Mutating a minibinder against a BrnT family toxin

A tryptophan near the N terminus of this bacterial BrnT family toxin marked the site for an 87-residue helical minibinder. Together with a phenylalanine, a leucine and a valine, it formed a hydrophobic patch bordered by acidic side chains. All structures and binding outcomes described here were computed, and none was measured.

Target sequence: MDFEWDNDKQESNLQKHGVDFLDAVRIFSNPVLEWVDNRKDYGEKRIMTIGYDDENYFIVVSTWRGKNRRVISAWKAGTDEKEKYHQYFS

Starting binder: NKKFFFAALNLYLEVLAAARRRKDRKKLVKLLKKFRKEYFKLKKAGASDKELKKLAKKQMKKLRKKLKKYEKRNAASGGGGDDEDDQ

A model of the two together, with the target as the first chain:
């Protein structure tokens, strides 16, 4: 699985959420929990991922572009998402 | 252009997954961020694809050496030392 993203999206996400995509994708070096993002119709299938990078829990929103996972946004997981992750892997 | 950066990033994530010690993982994070800064500084300055590829390949060569080191270490410990089969 190979990652990619637009630099403009990375900078926008850093300003909006305070999260660097480079930090967020480290969660994929540990087990992750994923589901389809159904919050609205994006015109494409979007995947939400929660994981842990040894310090923080992140949510990553992505889509598939061929074999590449394209990162769209990322933010620190809230309490409910952390509990979901913990319950699944406990 | 950007493909060379992401090739190095994806190898880096593989190396990070193999690194079990917290200090090794912290060092890898610092190396990745330094590499990103250097790569995009050169790209912004107008560096050619050939120069960017050379930088990324140099980084990937270092990462592959680390990967082999960590995989060898993990295999030695996973085979018996603190293995769950030994209790």
């Amino acid at each position: 699985m190979d990652f990619e993203w637009d630099n403009d999206k990375q900078e926008s996400n850093l300003q909006k959420h305070g999260v660097d995509f480079l930090d967020a994708v480290r969660i994929f070096s540990n087990p992750v929990l994923e589901w389809v993002d159904n919050r609205k119709d994006y015109g494409e299938k979007r995947i939400m991922t929660i994981g842990y990078d040894d310090e923080n829990y992140f949510i990553v929103v992505s889509t598939w572009r061929g074999k590449n996972r394209r990162v769209i946004s990322a933010w620190k997981a809230g309490t409910d998402e952390k509990e979901k992750y913990h319950q699944y892997f406990s | 252009n950007k493909k060379f950066f992401f090739a190095a990033l994806n190898l880096y994530l593989e190396v990070l997954a193999a690194a079990r010690r917290r200090k090794d993982r912290k060092k890898l994070v610092k190396l990745l961020k330094k590499f990103r800064k250097e790569y995009f500084k050169l790209k912004k300055a107008g560096a050619s694809d050939k120069e960017l590829k050379k930088l990324a390949k140099k980084q990937m060569k270092k990462l592959r050496k680390k990967l082999k080191k960590y995989e060898k270490r993990n295999a030695a410990s996973g085979g018996g030392g603190d293995d769950e089969d030994d209790q």

In the starting model, Phe6, Leu9 and Leu13 of the binder's first helix covered the patch. From its second helix, Arg25, Lys33 and Arg36 formed salt bridges with target Asp54, Asp23 and Asp20, respectively. Each step mutated the best design so far, called the template, and was compared with it.

Introduced into the starting template, N10F produced a large loss in predicted binding. Binder Asn10, in the first helix, had rested against target Asp2 and hydrogen-bonded to the backbone of target Phe3. The mutant could not be placed reliably, so its contacts were unknown. A phenyl ring cannot make that hydrogen bond and probably suited the acidic neighbour poorly.

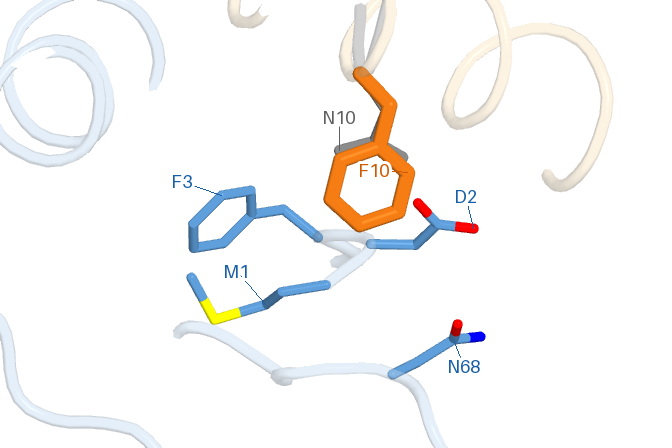
N10F laid onto the earlier design's pose, with the old side chain gray, the new one orange, and target Met1, Asp2, Phe3 and Asn68 blue. These views use one predicted model apiece and draw its polar contacts as dashes; only those that persist from model to model count as bonds in the text.

Once the binder acquired L13I, the complex was predicted to be far more stable. Leucine had touched target Phe3, Val25 and Arg26; isoleucine kept these and added Phe28 and Ser29. Its branch lies closer to the backbone, a shape that apparently fitted the patch better. Hydrogen bonds also appeared from binder Asn10 to target Asp2 and from binder Arg22 to the backbone of target Asp54. This variant became the template.

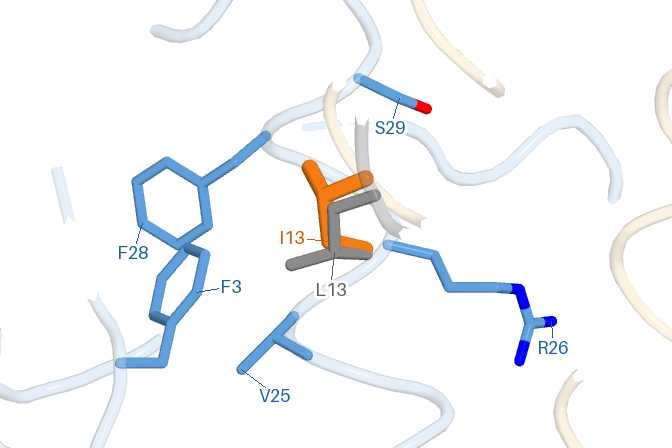
L13I beside target Phe3, Val25, Arg26, Phe28 and Ser29.

Against the target, K2D/L32F made for a better binder in the predictions. In a binder loop, Asp2 hydrogen-bonded to target Asn7, which lysine had only touched. In the second helix, Phe32 lay against target Leu22 as leucine had. Binder Leu9 lost contact with target Leu22, and binder Ile13 with target Arg26. Neither mutation was tried alone, so the credit could not be divided, and both were carried forward.

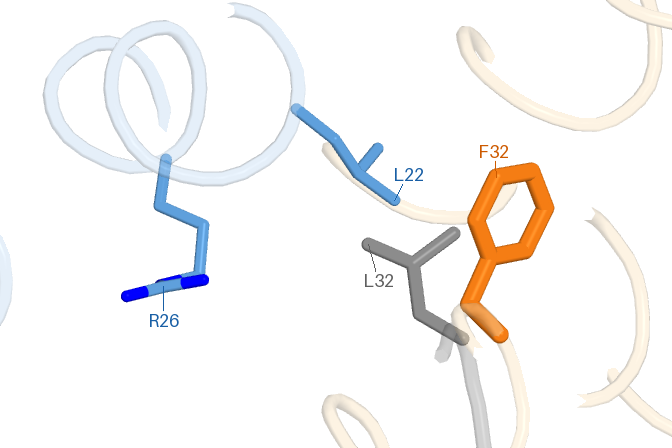
L32F beside target Leu22 and Arg26.

The modelled interface with F5V was about as good as the template's. This first-helix residue grazed target Trp5 as phenylalanine and target Leu22 as valine. Binder Leu9 gained hydrophobic contacts, while binder Phe32 lost its packing and Lys33 its salt bridge, changes that may have cancelled out. The mutation was not kept.

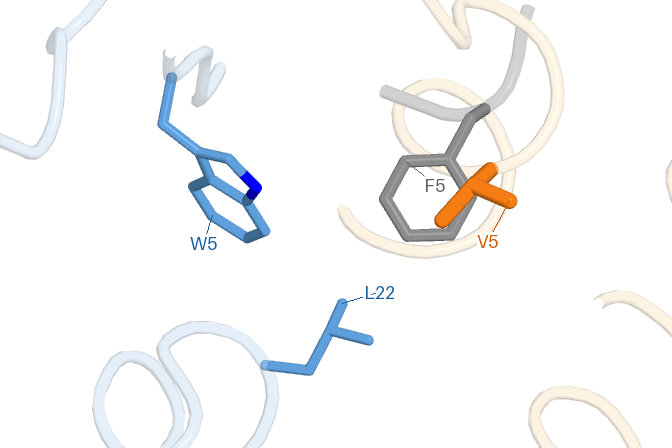
F5V near target Trp5 and Leu22.

Modelling K33H showed essentially unaltered binding. Binder Lys33 had paired with target Asp23 but also sat near the positive charge of target Arg26. Histidine hydrogen-bonded to that aspartate and touched target Leu22, so reduced repulsion may have offset the lost salt bridge. Lysine stayed.

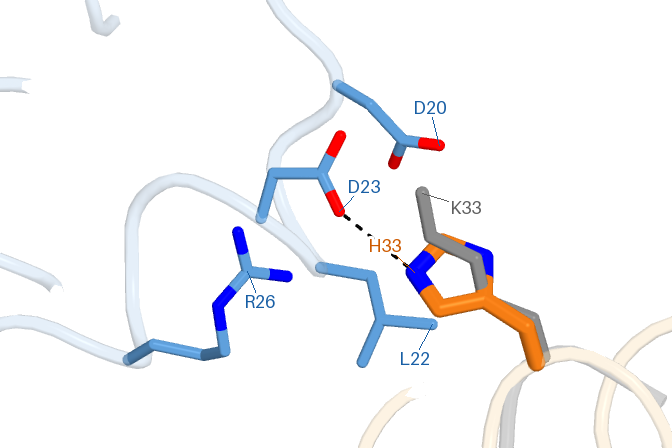
K33H with target Asp20, Leu22, Asp23 and Arg26.

With L9Y, predicted affinity decreased sharply. Binder Leu9 had nestled against target Trp5, whereas the mutant gave no trustworthy binding mode. A rigid ring with a polar tip was plausibly hard to accommodate there, and the template was unchanged.

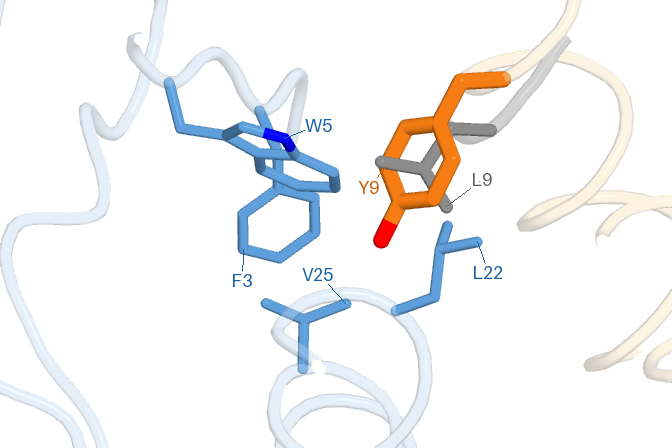
L9Y with target Phe3, Trp5, Leu22 and Val25.

Placed in the template, E71R produced no net change in computed binding. Neither glutamate nor arginine at this position in the binder's third helix made steady contact with the target, which probably explained why reversing the charge mattered so little. It was not adopted.

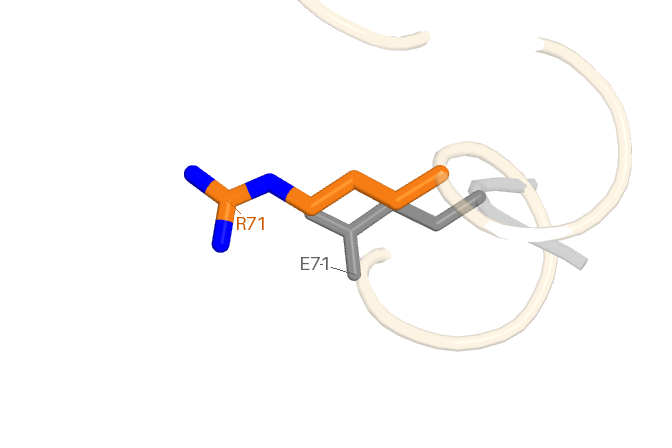
E71R, with no target residue close enough to be drawn.

When the binder took on R25K, the modelled complex was far less stable. Arginine had both packed against target Asp54 and formed a salt bridge with it. Lysine kept only the bridge, and binder Ile13 lost target Phe28. Positive charge alone seemed insufficient to replace the flat guanidinium group, and arginine remained.

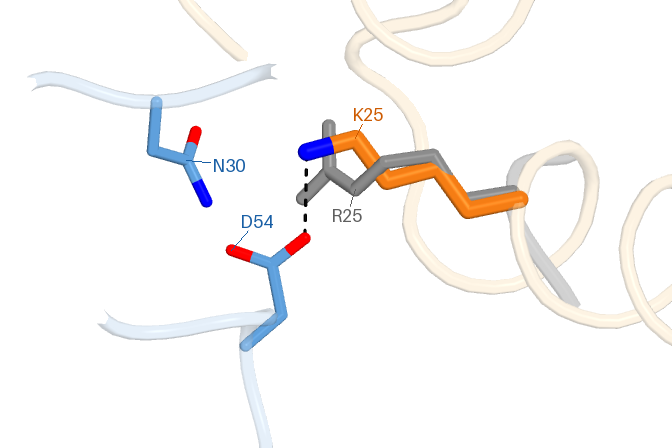
R25K beside target Asn30 and Asp54.

L9F made for a much worse predicted binder. Where leucine had touched only target Trp5, the ring also reached Phe3, Leu22 and Val25. However, binder Ile13 lost target Val25 and Phe28, and binder Asp2 lost its hydrogen bond to target Asn7. The ring may have gained its contacts by displacing better ones, and it was discarded.

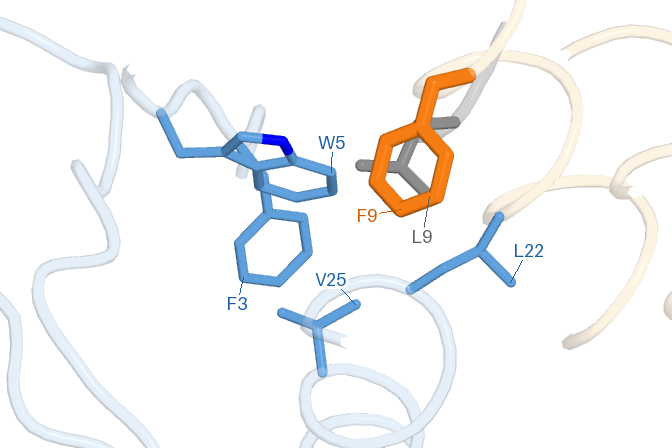
L9F among target Phe3, Trp5, Leu22 and Val25.

The computed interface with I13N was far poorer than the template's. Isoleucine had covered target Phe3, Val25 and Phe28, but asparagine reached only Phe3, and binder Ala17 came away from target Ser29. Burying an amide against hydrophobic residues costs its hydrogen bonds to water, a likely reason for the loss. Isoleucine stayed.

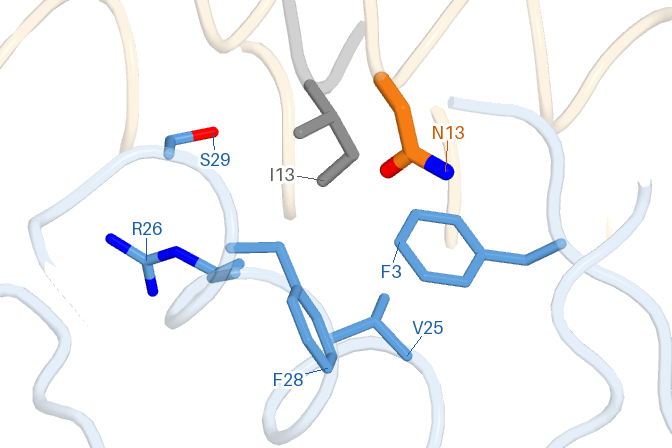
I13N with target Phe3, Val25, Arg26, Phe28 and Ser29.

For N10S, the model indicated improved binding. Like asparagine, serine touched target Asp2 and hydrogen-bonded to the backbone of target Phe3, so the contacts did not explain the gain. The mutation joined the template.

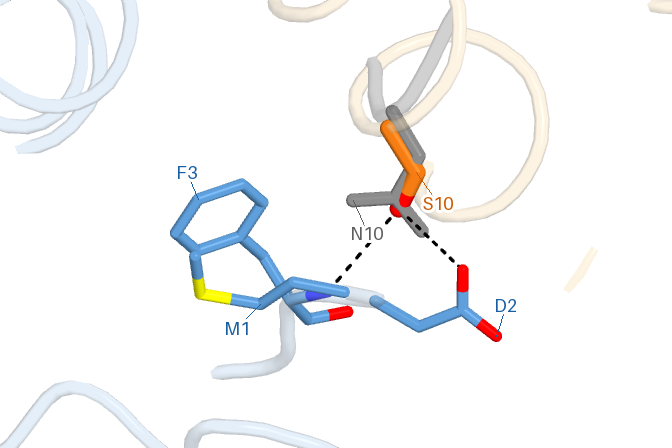
N10S beside target Met1, Asp2 and Phe3.

In the case of R36H, affinity was expected to decrease. Histidine preserved arginine's contact with target Leu22 but lost the salt bridge to target Asp20. Shorter and mostly neutral, it was presumably a poor partner for that carboxylate, and it was not kept.

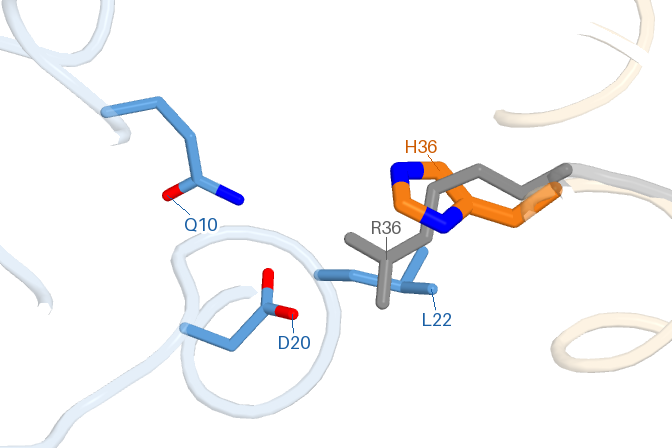
R36H with target Gln10, Asp20 and Leu22.

Introducing L9M produced a large loss in modelled binding. Methionine added target Phe3 and Leu22 to leucine's contact with Trp5, while binder Arg25 lost a hydrogen bond to target Ser29. Since a flexible chain had now fared as badly as the aromatic rings, the position seemed to prefer the compact, branched leucine, which was retained.

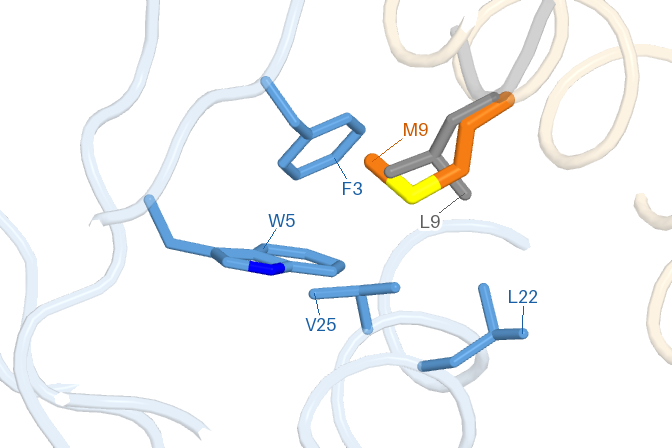
L9M among target Phe3, Trp5, Leu22 and Val25.

When the template, now carrying Ser10, acquired E71R, the complex was predicted to be about as stable as before. Again neither side chain engaged the target steadily, and glutamate stayed.

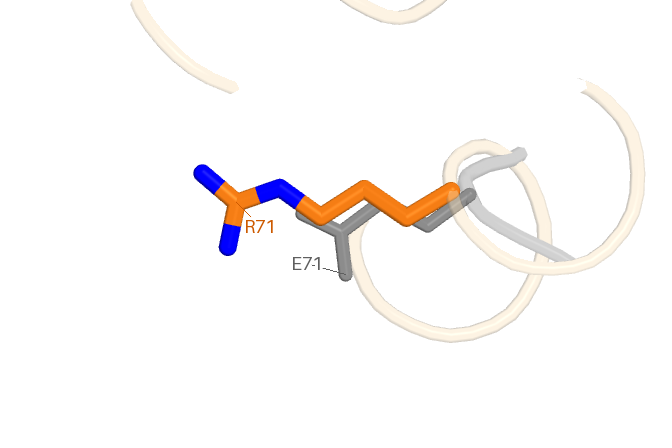
E71R, without any target residue near enough to show.

Against the target, S10R made for an essentially unchanged binder in the model. Arginine gave up serine's hydrogen bond to the backbone of target Phe3, but formed a salt bridge with target Asp2 and touched target Met1. Other contacts came and went. The position evidently tolerated a long polar side chain, suggesting that size alone had not been phenylalanine's problem. Serine remained in the template.

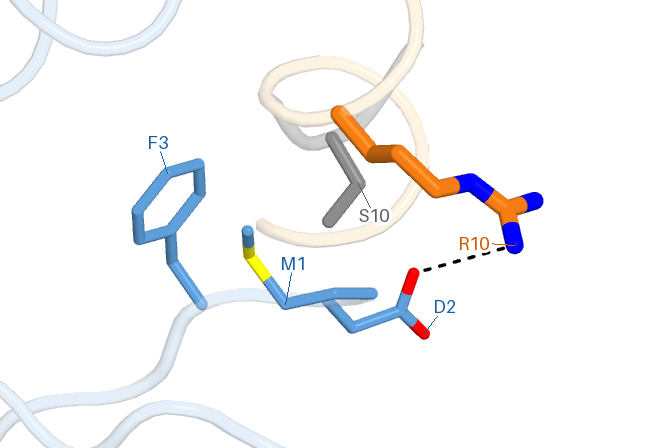
S10R beside target Met1, Asp2 and Phe3.

The predicted interface with R25N was worse than the template's. Arginine had hydrogen-bonded to target Ser29 and held target Asp54 through packing and a salt bridge. Asparagine offered only a hydrogen bond to that aspartate, and binder Leu16 lost target Ser29. Like lysine, it seemed unable to fill arginine's several roles, and it was dropped.

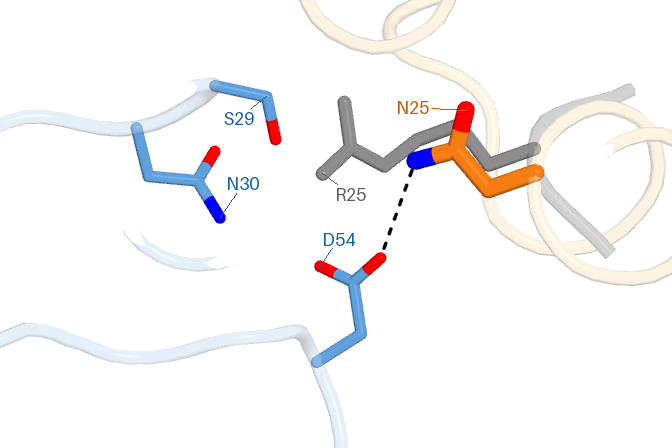
R25N with target Ser29, Asn30 and Asp54.

Modelling Y12H/I13E showed severely impaired binding. Binder Tyr12 had only brushed target Leu22 and Arg26, and histidine made no steady contact. Binder Glu13 kept target Phe3 and formed a salt bridge with Arg26, but lost Val25, Phe28 and Ser29. A penalty for placing charge on the patch would agree with I13N, although a contribution from Y12H could not be excluded. Neither was kept.

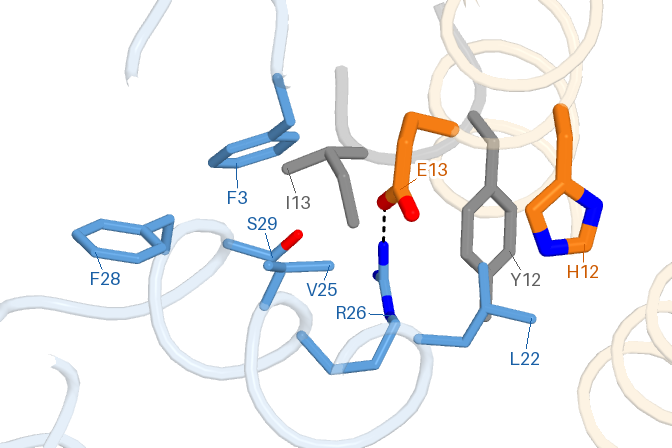
Y12H/I13E with target Phe3, Leu22, Val25, Arg26, Phe28 and Ser29.

With S10T/F32W, expected affinity fell steeply. Threonine preserved serine's contacts and added a hydrogen bond to target Asp2, whereas tryptophan lost phenylalanine's hold on target Leu22. The neighbouring binder Lys33 also lost its salt bridge to target Asp23. The indole may have been too bulky, but neither mutation was tested alone, and both were set aside.

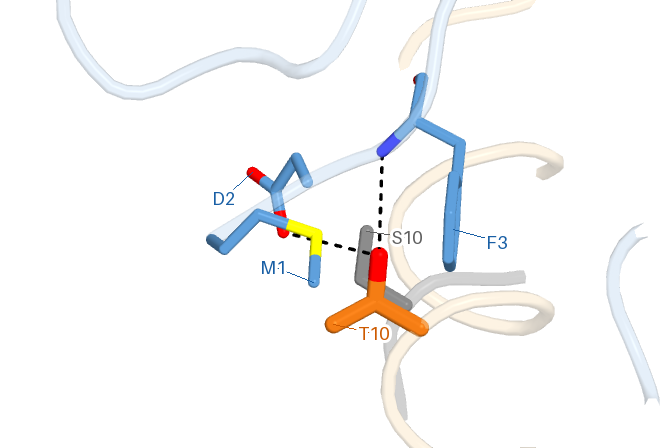
S10T beside target Met1, Asp2 and Phe3.

Added to the template, F40H produced no net change in predicted binding. Binder Phe40, in the second helix, had scarcely reached target Asn7, and histidine made no lasting contact, so there was probably little to lose. The template stood.

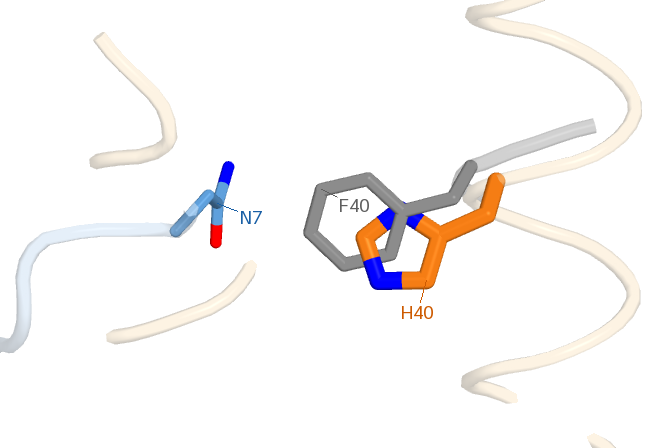
F40H near target Asn7.

The best design overall carried K2D/N10S/L13I/L32F. It was predicted to bind far better than the starting binder, and its interface was modelled with confidence.

Final binder: NDKFFFAALSLYIEVLAAARRRKDRKKLVKLFKKFRKEYFKLKKAGASDKELKKLAKKQMKKLRKKLKKYEKRNAASGGGGDDEDDQ

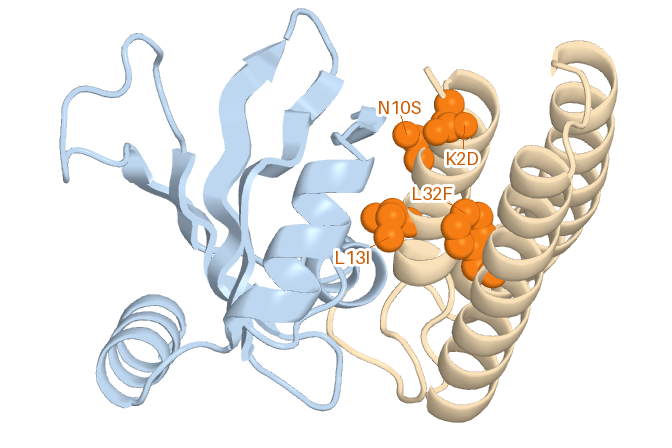
The whole final complex, with the target pale blue, the binder pale orange, and side chains that differ from the start as orange spheres.

The predictions favored a closely fitted hydrophobic face on the binder's first helix, with Phe6 and Leu9 against target Trp5, and Ile13 against target Phe3, Val25, Phe28 and Ser29. Beside it, binder position 10 did best with a polar residue, either serine bonded to the target backbone or arginine paired with target Asp2. Binder Asp2 and Phe32, facing target Asn7 and Leu22, were favored as a pair. On the second helix, arginine was preferred at positions 25 and 36, opposite target Asp54 and Asp20, while the mutations tried at binder positions 5, 33, 40 and 71 made little difference.

The same predictions argued against aromatic rings or methionine at binder position 9, phenylalanine at 10, polar side chains at 13, and replacing either of those arginines. Extra contacts from a single side chain were a poor guide to modelled affinity when other residues lost theirs.